# Editing a minibinder against a Flavobacterium thiol-disulfide isomerase

Target, a thiol-disulfide isomerase from Flavobacterium (possibly one domain of it): MKSTIVIALLLFSNAGYTQEWYTNLDTAKARAISENKNILLVFSGSDWNPSSIALEKEVWQSEEFKADVLTHWVLLSADFPQKNPGSKPVNVQNDNMVLAEKYNRDGFFPWIVVLDKYGKVLGKTGYDTEMSVREYINHIKSFLR

Starting minibinder: QREALDFRLLYEFYLYFVRLEEEIERRAQEGGGDEAFKKFAEEFLEKFKRQKKKFEKGQINLKELAEFLLEFFEER

All structures and binding outcomes here are computed predictions, not measurements.

## Step 1

How does the starting binder respond to Tyr14Phe and Lys52Met?

Result: Predicted binding is stronger, and this becomes the running best. In the binder's first helix, Tyr14 hydrogen-bonds to target Gln82, whereas Phe14 rests against target Trp48, a plausible partner for a nonpolar ring. Position 52, in the second helix, has no lasting contact either way, and binder Glu56 gains contact with target Pro50. Neither edit is tested alone.

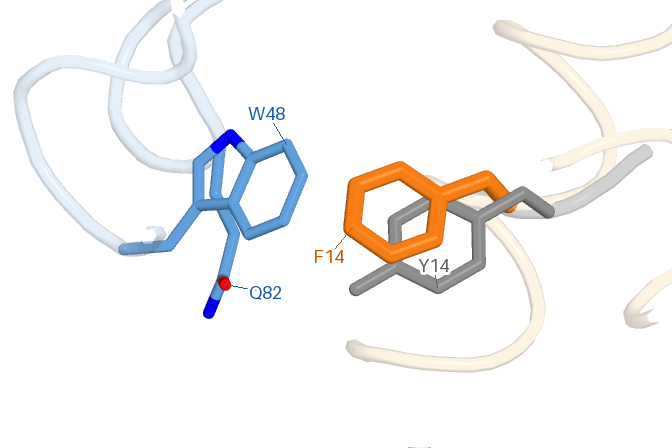
Tyr14Phe, with the old side chain in gray, the new one in orange, and target Trp48 and Gln82 in blue. Here and below, any dashes link polar atoms that lie close in one sampled model; only those that persist from model to model count as bonds in the text.

## Step 2

What happens when Asp6Gln and Phe7Tyr are applied to the running best?

Result: The variant is a much poorer predicted binder. Phe7, in the first helix, nestles among target Phe80, Met97, Ala100, Glu101, Gly107 and Phe109, but Tyr7 meets only target Arg105. Its hydroxyl may suit that largely nonpolar pocket badly. Gln6 removes a like-charge pairing with target Glu101 but forms no stable contact of its own.

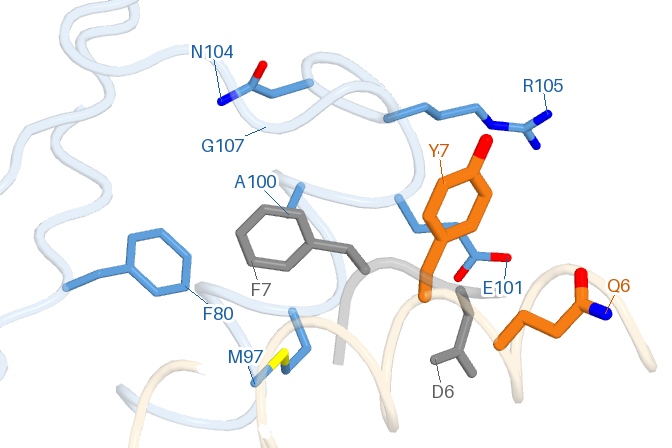
Phe7Tyr and Asp6Gln near target Phe80, Met97, Ala100, Glu101 and Arg105.

## Step 3

What does Asn61Gly do, in the loop before the binder's third helix?

Result: It is expected to enhance affinity and joins the running best. Asn61 lies against target Asp106 and Phe108, while Gly61 only grazes these and Gly107. Reduced contact does not explain the gain. Glycine's flexibility and small size may help neighboring binder Leu62 and Lys63 settle into their backbone hydrogen bonds with this target loop.

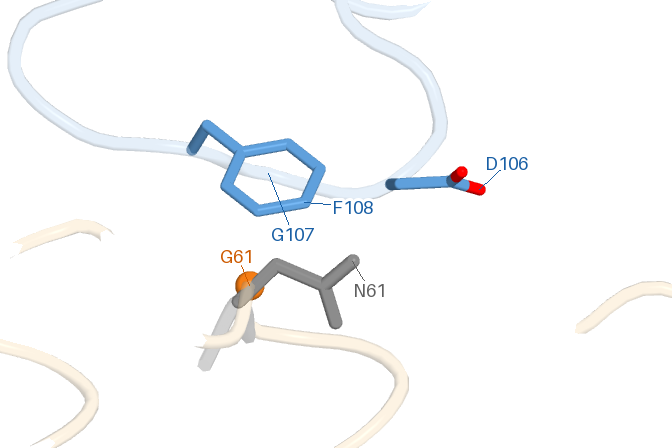
Asn61Gly beside target Asp106, Gly107 and Phe108.

## Step 4

How do Val18Gln and Gly61Trp affect the running best?

Result: Predicted binding is far weaker. Gln18, in the first helix, adds a hydrogen bond to target Gln82, and Trp61 leans on target Asp106 and Phe108. However, binder Leu62 loses target Phe109. The bulky ring may dislodge its neighbor, though Gln18 could also contribute.

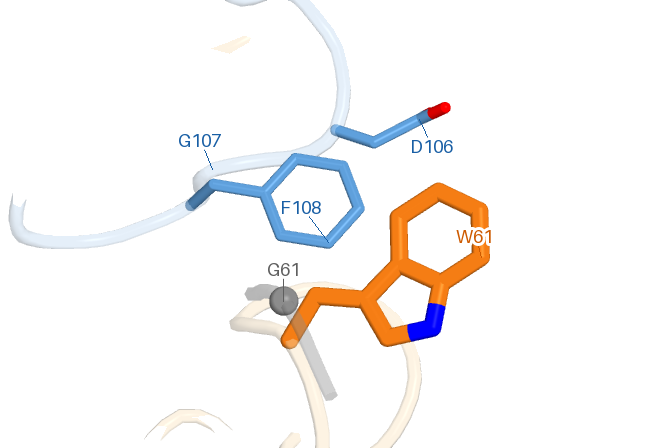
Gly61Trp beside target Asp106, Gly107 and Phe108.

## Step 5

What follows from combining Phe7Gln, Phe14Tyr and Glu56Thr?

Result: The combination is computed to be highly unfavorable, and no reliable bound arrangement emerges. It alters Phe7 in its pocket, Phe14 against target Trp48 and Gln82, and Glu56 beside target Asn49 and Pro50. The starting design accommodates Tyr14, so a polar glutamine in the pocket is a likelier cause, although Thr56 cannot be excluded.

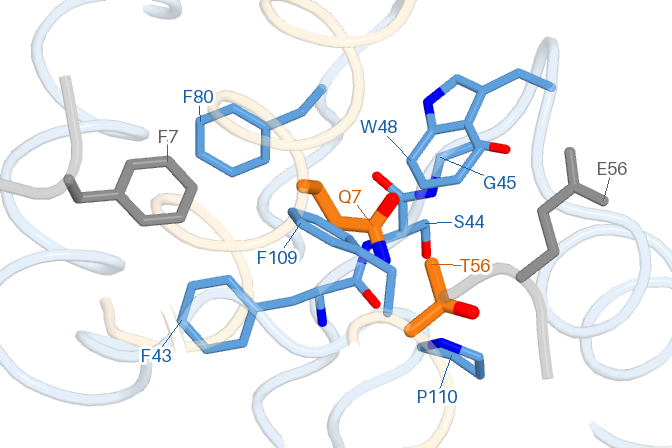
Phe7Gln and Glu56Thr, laid onto the earlier design's pose, with target Trp48, Phe80 and Phe109.

## Step 6

Where do Phe7Leu and Gly61Ile leave the design?

Result: It is expected to be a much weaker binder. Leu7 touches target Met97, Ala100, Glu101 and Arg105 but misses Phe80 and Phe109, suggesting that a nonpolar side chain also needs the right shape. Ile61 meets target Asp106 and Phe108. The binder shifts, gaining some contacts elsewhere while its first helix loses those with target Pro81, Gln82 and Pro85.

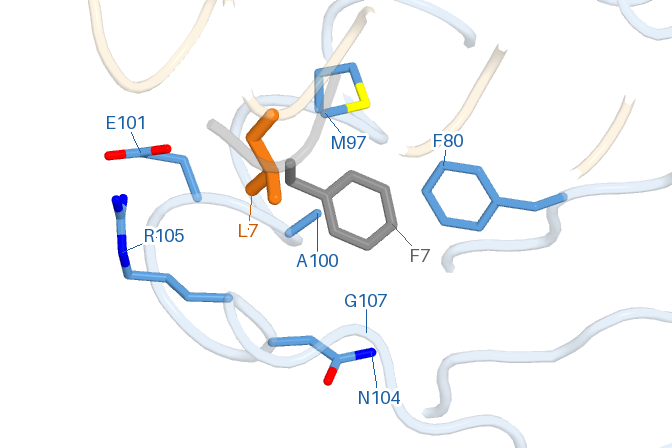
Phe7Leu among target Phe80, Met97, Ala100, Glu101 and Arg105.

## Step 7

What is the effect of Leu15Val, Tyr16Leu and Gly61Ile?

Result: Together they are expected to reduce affinity. In the first helix, the shorter Val15 keeps target Pro85 but no longer reaches Gln82, and position 16 stays out of steady contact. Ile61 again meets target Asp106 and Phe108, while binder Leu62 loses target Phe109 and its backbone hydrogen bond to Asp106. Crowding at position 61 may be partly responsible.

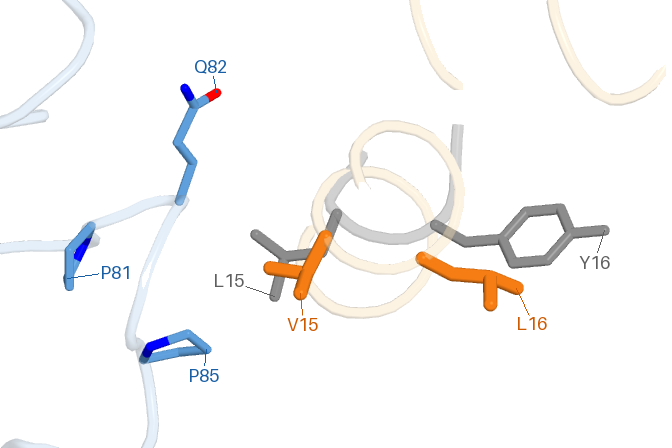
Leu15Val and Tyr16Leu with target Pro81, Gln82 and Pro85.

## Step 8

How does the design fare with Glu21Lys, Phe55Leu and Lys63Arg?

Result: It is a better predicted binder, and all three edits enter the running best. Arg63, in the third helix, keeps lysine's contacts with target Asp106 and adds a salt bridge to it. It also hydrogen-bonds to the backbone of target Arg105, despite their like charges. Leu55, in the second helix, retains target Trp48 but gives up Phe109, and binder Glu56 gains a backbone hydrogen bond to target Ser51. Position 21 has no steady contact. Arginine's broad hydrogen-bonding group is an attractive explanation, but its share is not isolated.

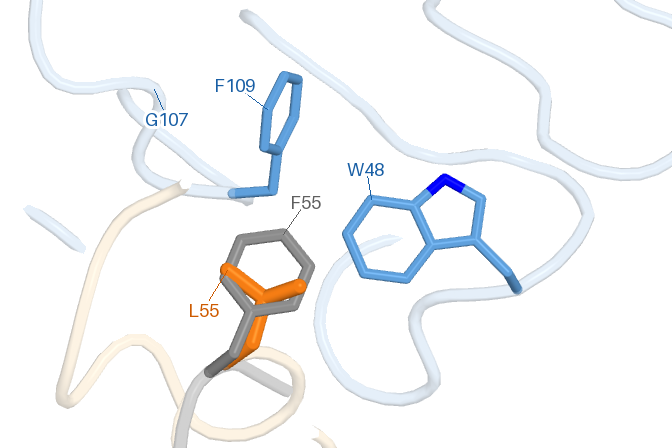
Phe55Leu near target Trp48, Gly107 and Phe109.

## Step 9

What do Val18Tyr and Lys38Arg do to the running best?

Result: Predicted binding is essentially unchanged, so neither is kept. Tyr18 lies against target Gln82 as valine does, and position 38, in the second helix, makes no regular contact. Target Trp48 gains binder Met52 and loses binder Glu56. The larger ring seems to find nothing extra to grip.

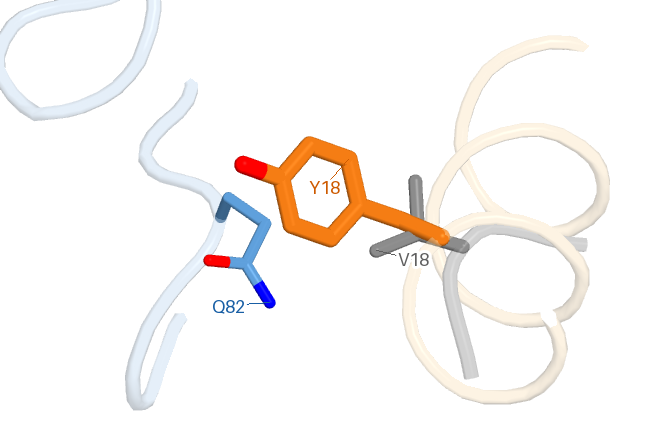
Val18Tyr beside target Gln82.

## Step 10

What comes of Asp6Thr alone?

Result: The edit is computed to be about neutral and is not retained. Both side chains, in the loop before the first helix, merely brush target Glu101. Removing a negative charge near that glutamate might seem useful, but the encounter is probably too slight to matter.

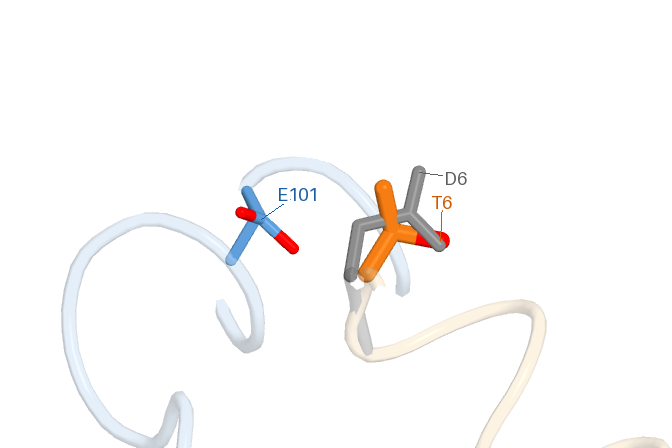
Asp6Thr near target Glu101.

## Step 11

How do Gln1Ser, Glu3Asp and Val18Tyr compare with the running best?

Result: Expected affinity is about the same, and the running best stands. At the binder's N-terminus, position 1 makes no lasting contact and Asp3 only skims target Arg105. Tyr18 again preserves the contact with target Gln82. These positions appear to have some latitude.

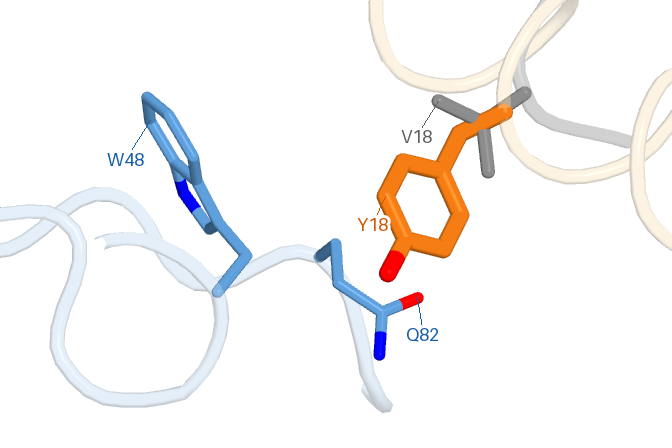
Val18Tyr with target Trp48 and Gln82.

## Step 12

What happens with Arg8Tyr, Ile60Leu and Arg63Tyr?

Result: This set is computed to be unfavorable. Tyr8 still touches target Met97, and loop position 60 stays at the fringe of target Phe108. Tyr63 keeps the backbone pairing with target Asp106 but loses the salt bridge and the hydrogen bond to target Arg105. As the clearest contact change, this suggests that a positive side chain matters there.

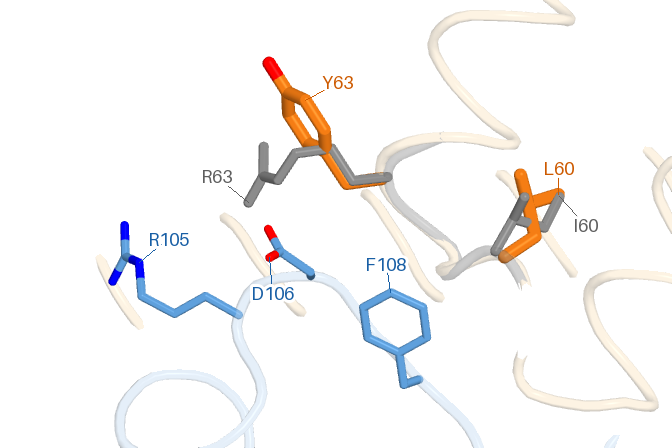
Arg63Tyr and Ile60Leu near target Arg105, Asp106 and Phe108.

## Step 13

How does the binder take Tyr11Ile and Val18Asn in its first helix?

Result: A large drop in affinity is predicted. Tyr11 contacts target Phe80 and Met97 and hydrogen-bonds to the backbone of Pro81. Ile11, shorter and without a hydroxyl, keeps only Phe80. Asn18 still meets target Gln82, while binder Glu56 loses target Trp48. Losing tyrosine's double role is the likelier cause, though asparagine may also weaken the helix.

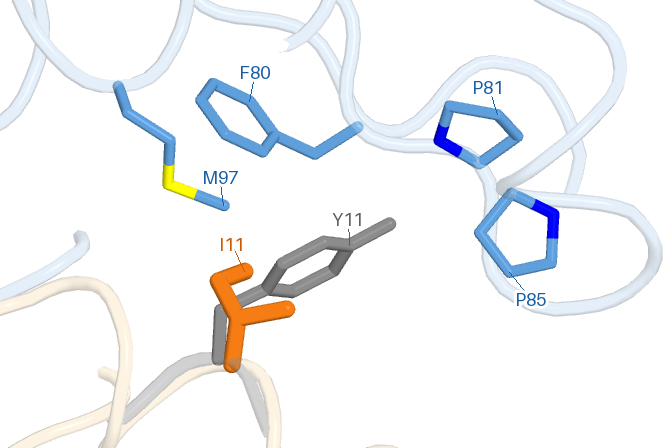
Tyr11Ile among target Phe80, Pro81, Pro85 and Met97.

## Step 14

What is the outcome of Gly61Val with Leu62Gln?

Result: The variant is expected to be a far weaker binder, with no dependable placement on the target. Leu62 normally covers target Gly107 and Phe109 while its backbone hydrogen-bonds to Asp106 and Gly107. Glutamine offers a polar group to that nonpolar surface, and valine restricts the loop beside it. Either could undo the attachment.

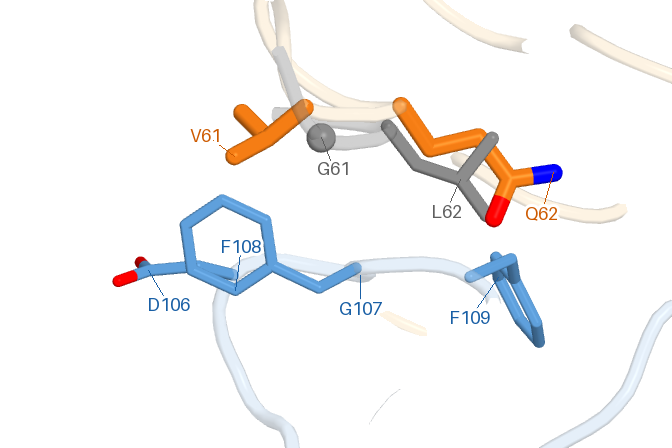
Leu62Gln and Gly61Val with target Asp106, Gly107, Phe108 and Phe109.

## Step 15

What do Leu10Ser and Val18Ile bring to the first helix?

Result: Predicted binding hardly differs, and the running best stays. Ser10 gives up a marginal touch on target Arg105, and Ile18 maintains contact with target Gln82. Binder Glu56 loses target Trp48 and Ser51, and binder Arg63 loses its hydrogen bond to target Arg105, so these secondary contacts may be dispensable.

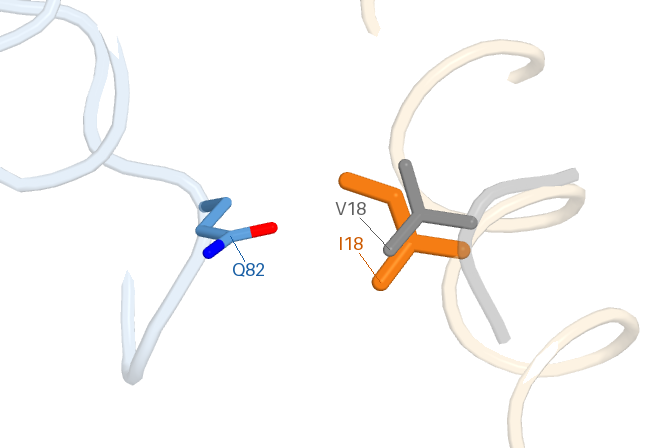
Val18Ile beside target Gln82.

## Step 16

How does a variant carrying Phe7Tyr, Glu56Lys and Leu62Ile perform?

Result: It is a markedly poorer predicted binder. Tyr7 keeps target Phe80 this time and meets Arg105, but loses Met97 and Phe109. Lys56 retains only target Pro50, dropping Trp48 and the backbone hydrogen bonds to Asn49 and Ser51. Ile62 reproduces leucine's contacts, although binder Arg63 loses its salt bridge to target Asp106. The damage may come from several sites.

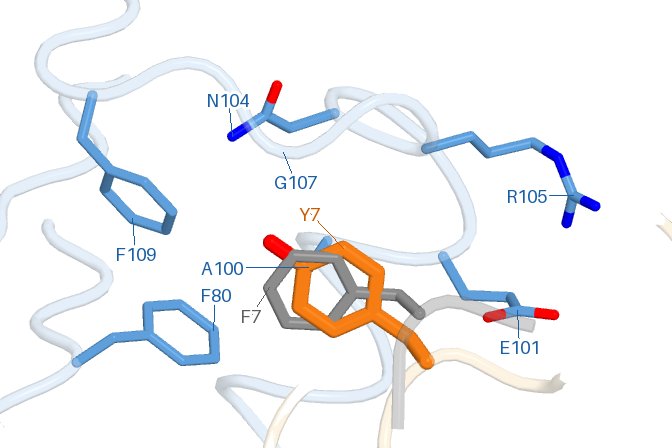
Phe7Tyr among target Phe80, Ala100, Arg105, Gly107 and Phe109.

## Step 17

What does Phe7Asn do by itself?

Result: The edit is expected to reduce affinity. Asn7 adds hydrogen bonds to the backbone of target Asn104 and Arg105, and binder Arg8 gains one to target Asn94. Yet contact with target Phe80, Met97, Gly107 and Phe109 disappears. This lone edit suggests that polar bonds do not make up for the phenyl ring's fit.

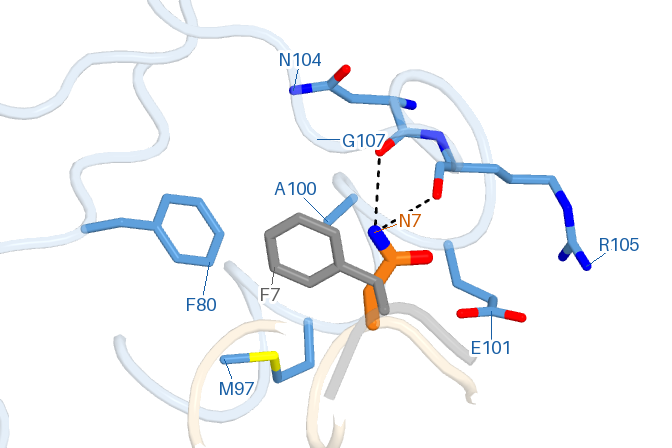
Phe7Asn with target Phe80, Met97, Asn104, Arg105 and Gly107.

## Step 18

What results from Phe14Ile, Leu55Gln and Leu62Phe?

Result: Predicted binding is much weaker. Ile14 holds neither target Trp48 nor Gln82, and Gln55 trades Trp48 for a hydrogen bond to the backbone of target Gly107. Phe62 still covers target Gly107 and Phe109 but loses the backbone bond to Gly107. Binder Phe7 and Leu15 also shed contacts. Although binder Val18 now reaches Trp48, losing that ring's two nonpolar partners probably contributes.

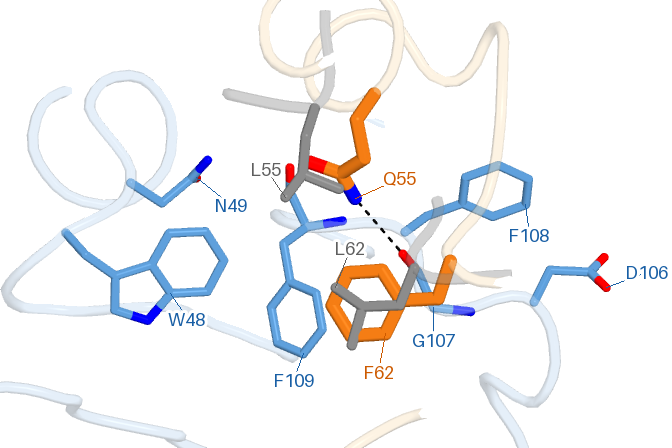
Leu62Phe and Leu55Gln near target Trp48, Asp106, Gly107 and Phe109.

## The overall best design

The design from step 8 is the overall best, carrying Tyr14Phe, Glu21Lys, Lys52Met, Phe55Leu, Asn61Gly and Lys63Arg. It is a far better predicted binder than the start, and its interface is modelled with confidence.

Final sequence: QREALDFRLLYEFFLYFVRLKEEIERRAQEGGGDEAFKKFAEEFLEKFKRQMKKLEKGQIGLRELAEFLLEFFEER

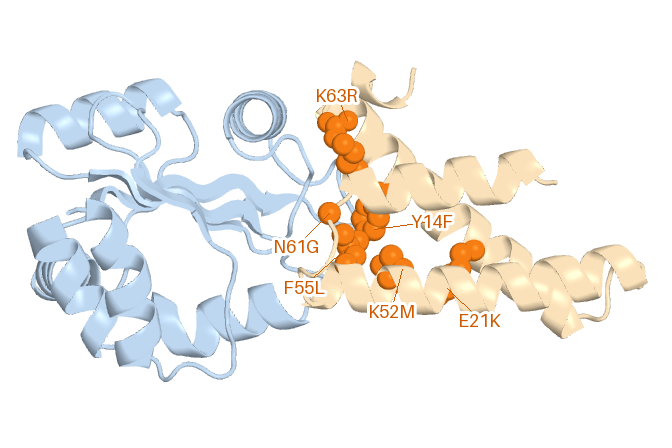
The final complex, with the target in pale blue, the binder in pale orange and side chains that differ from the start as orange spheres.

## What this target wants from a binder

The predictions favor two aromatic anchors on the binder's first helix. Phe7 fills the pocket formed by target Phe80, Met97, Ala100, Gly107 and Phe109, and every variant replacing it fares worse. Tyr11 combines ring contact with a hydrogen bond to the backbone of target Pro81. Nearby, the favored design sets nonpolar Phe14 and Leu55 against target Trp48, Leu15 against Gln82 and Pro85, and the backbone of Glu56 against Asn49 and Ser51.

Along the target loop from Arg105 to Phe109, the predictions favor a flexible Gly61, a nonpolar Leu62 with its backbone hydrogen bonds intact, and a positive Arg63 for target Asp106. The evidence is most direct for Phe7 and Gly61, since the other preferences rest on combined edits.

Binder positions 1, 3, 6, 10 and 38 tolerate the changes in the neutral steps, and position 18 accepts valine, isoleucine or tyrosine. The predictions argue against bulk at position 61, shorter side chains at positions 11 and 14, and giving up nonpolar contact at positions 7, 55 or 62 for a polar group, even one that adds a hydrogen bond.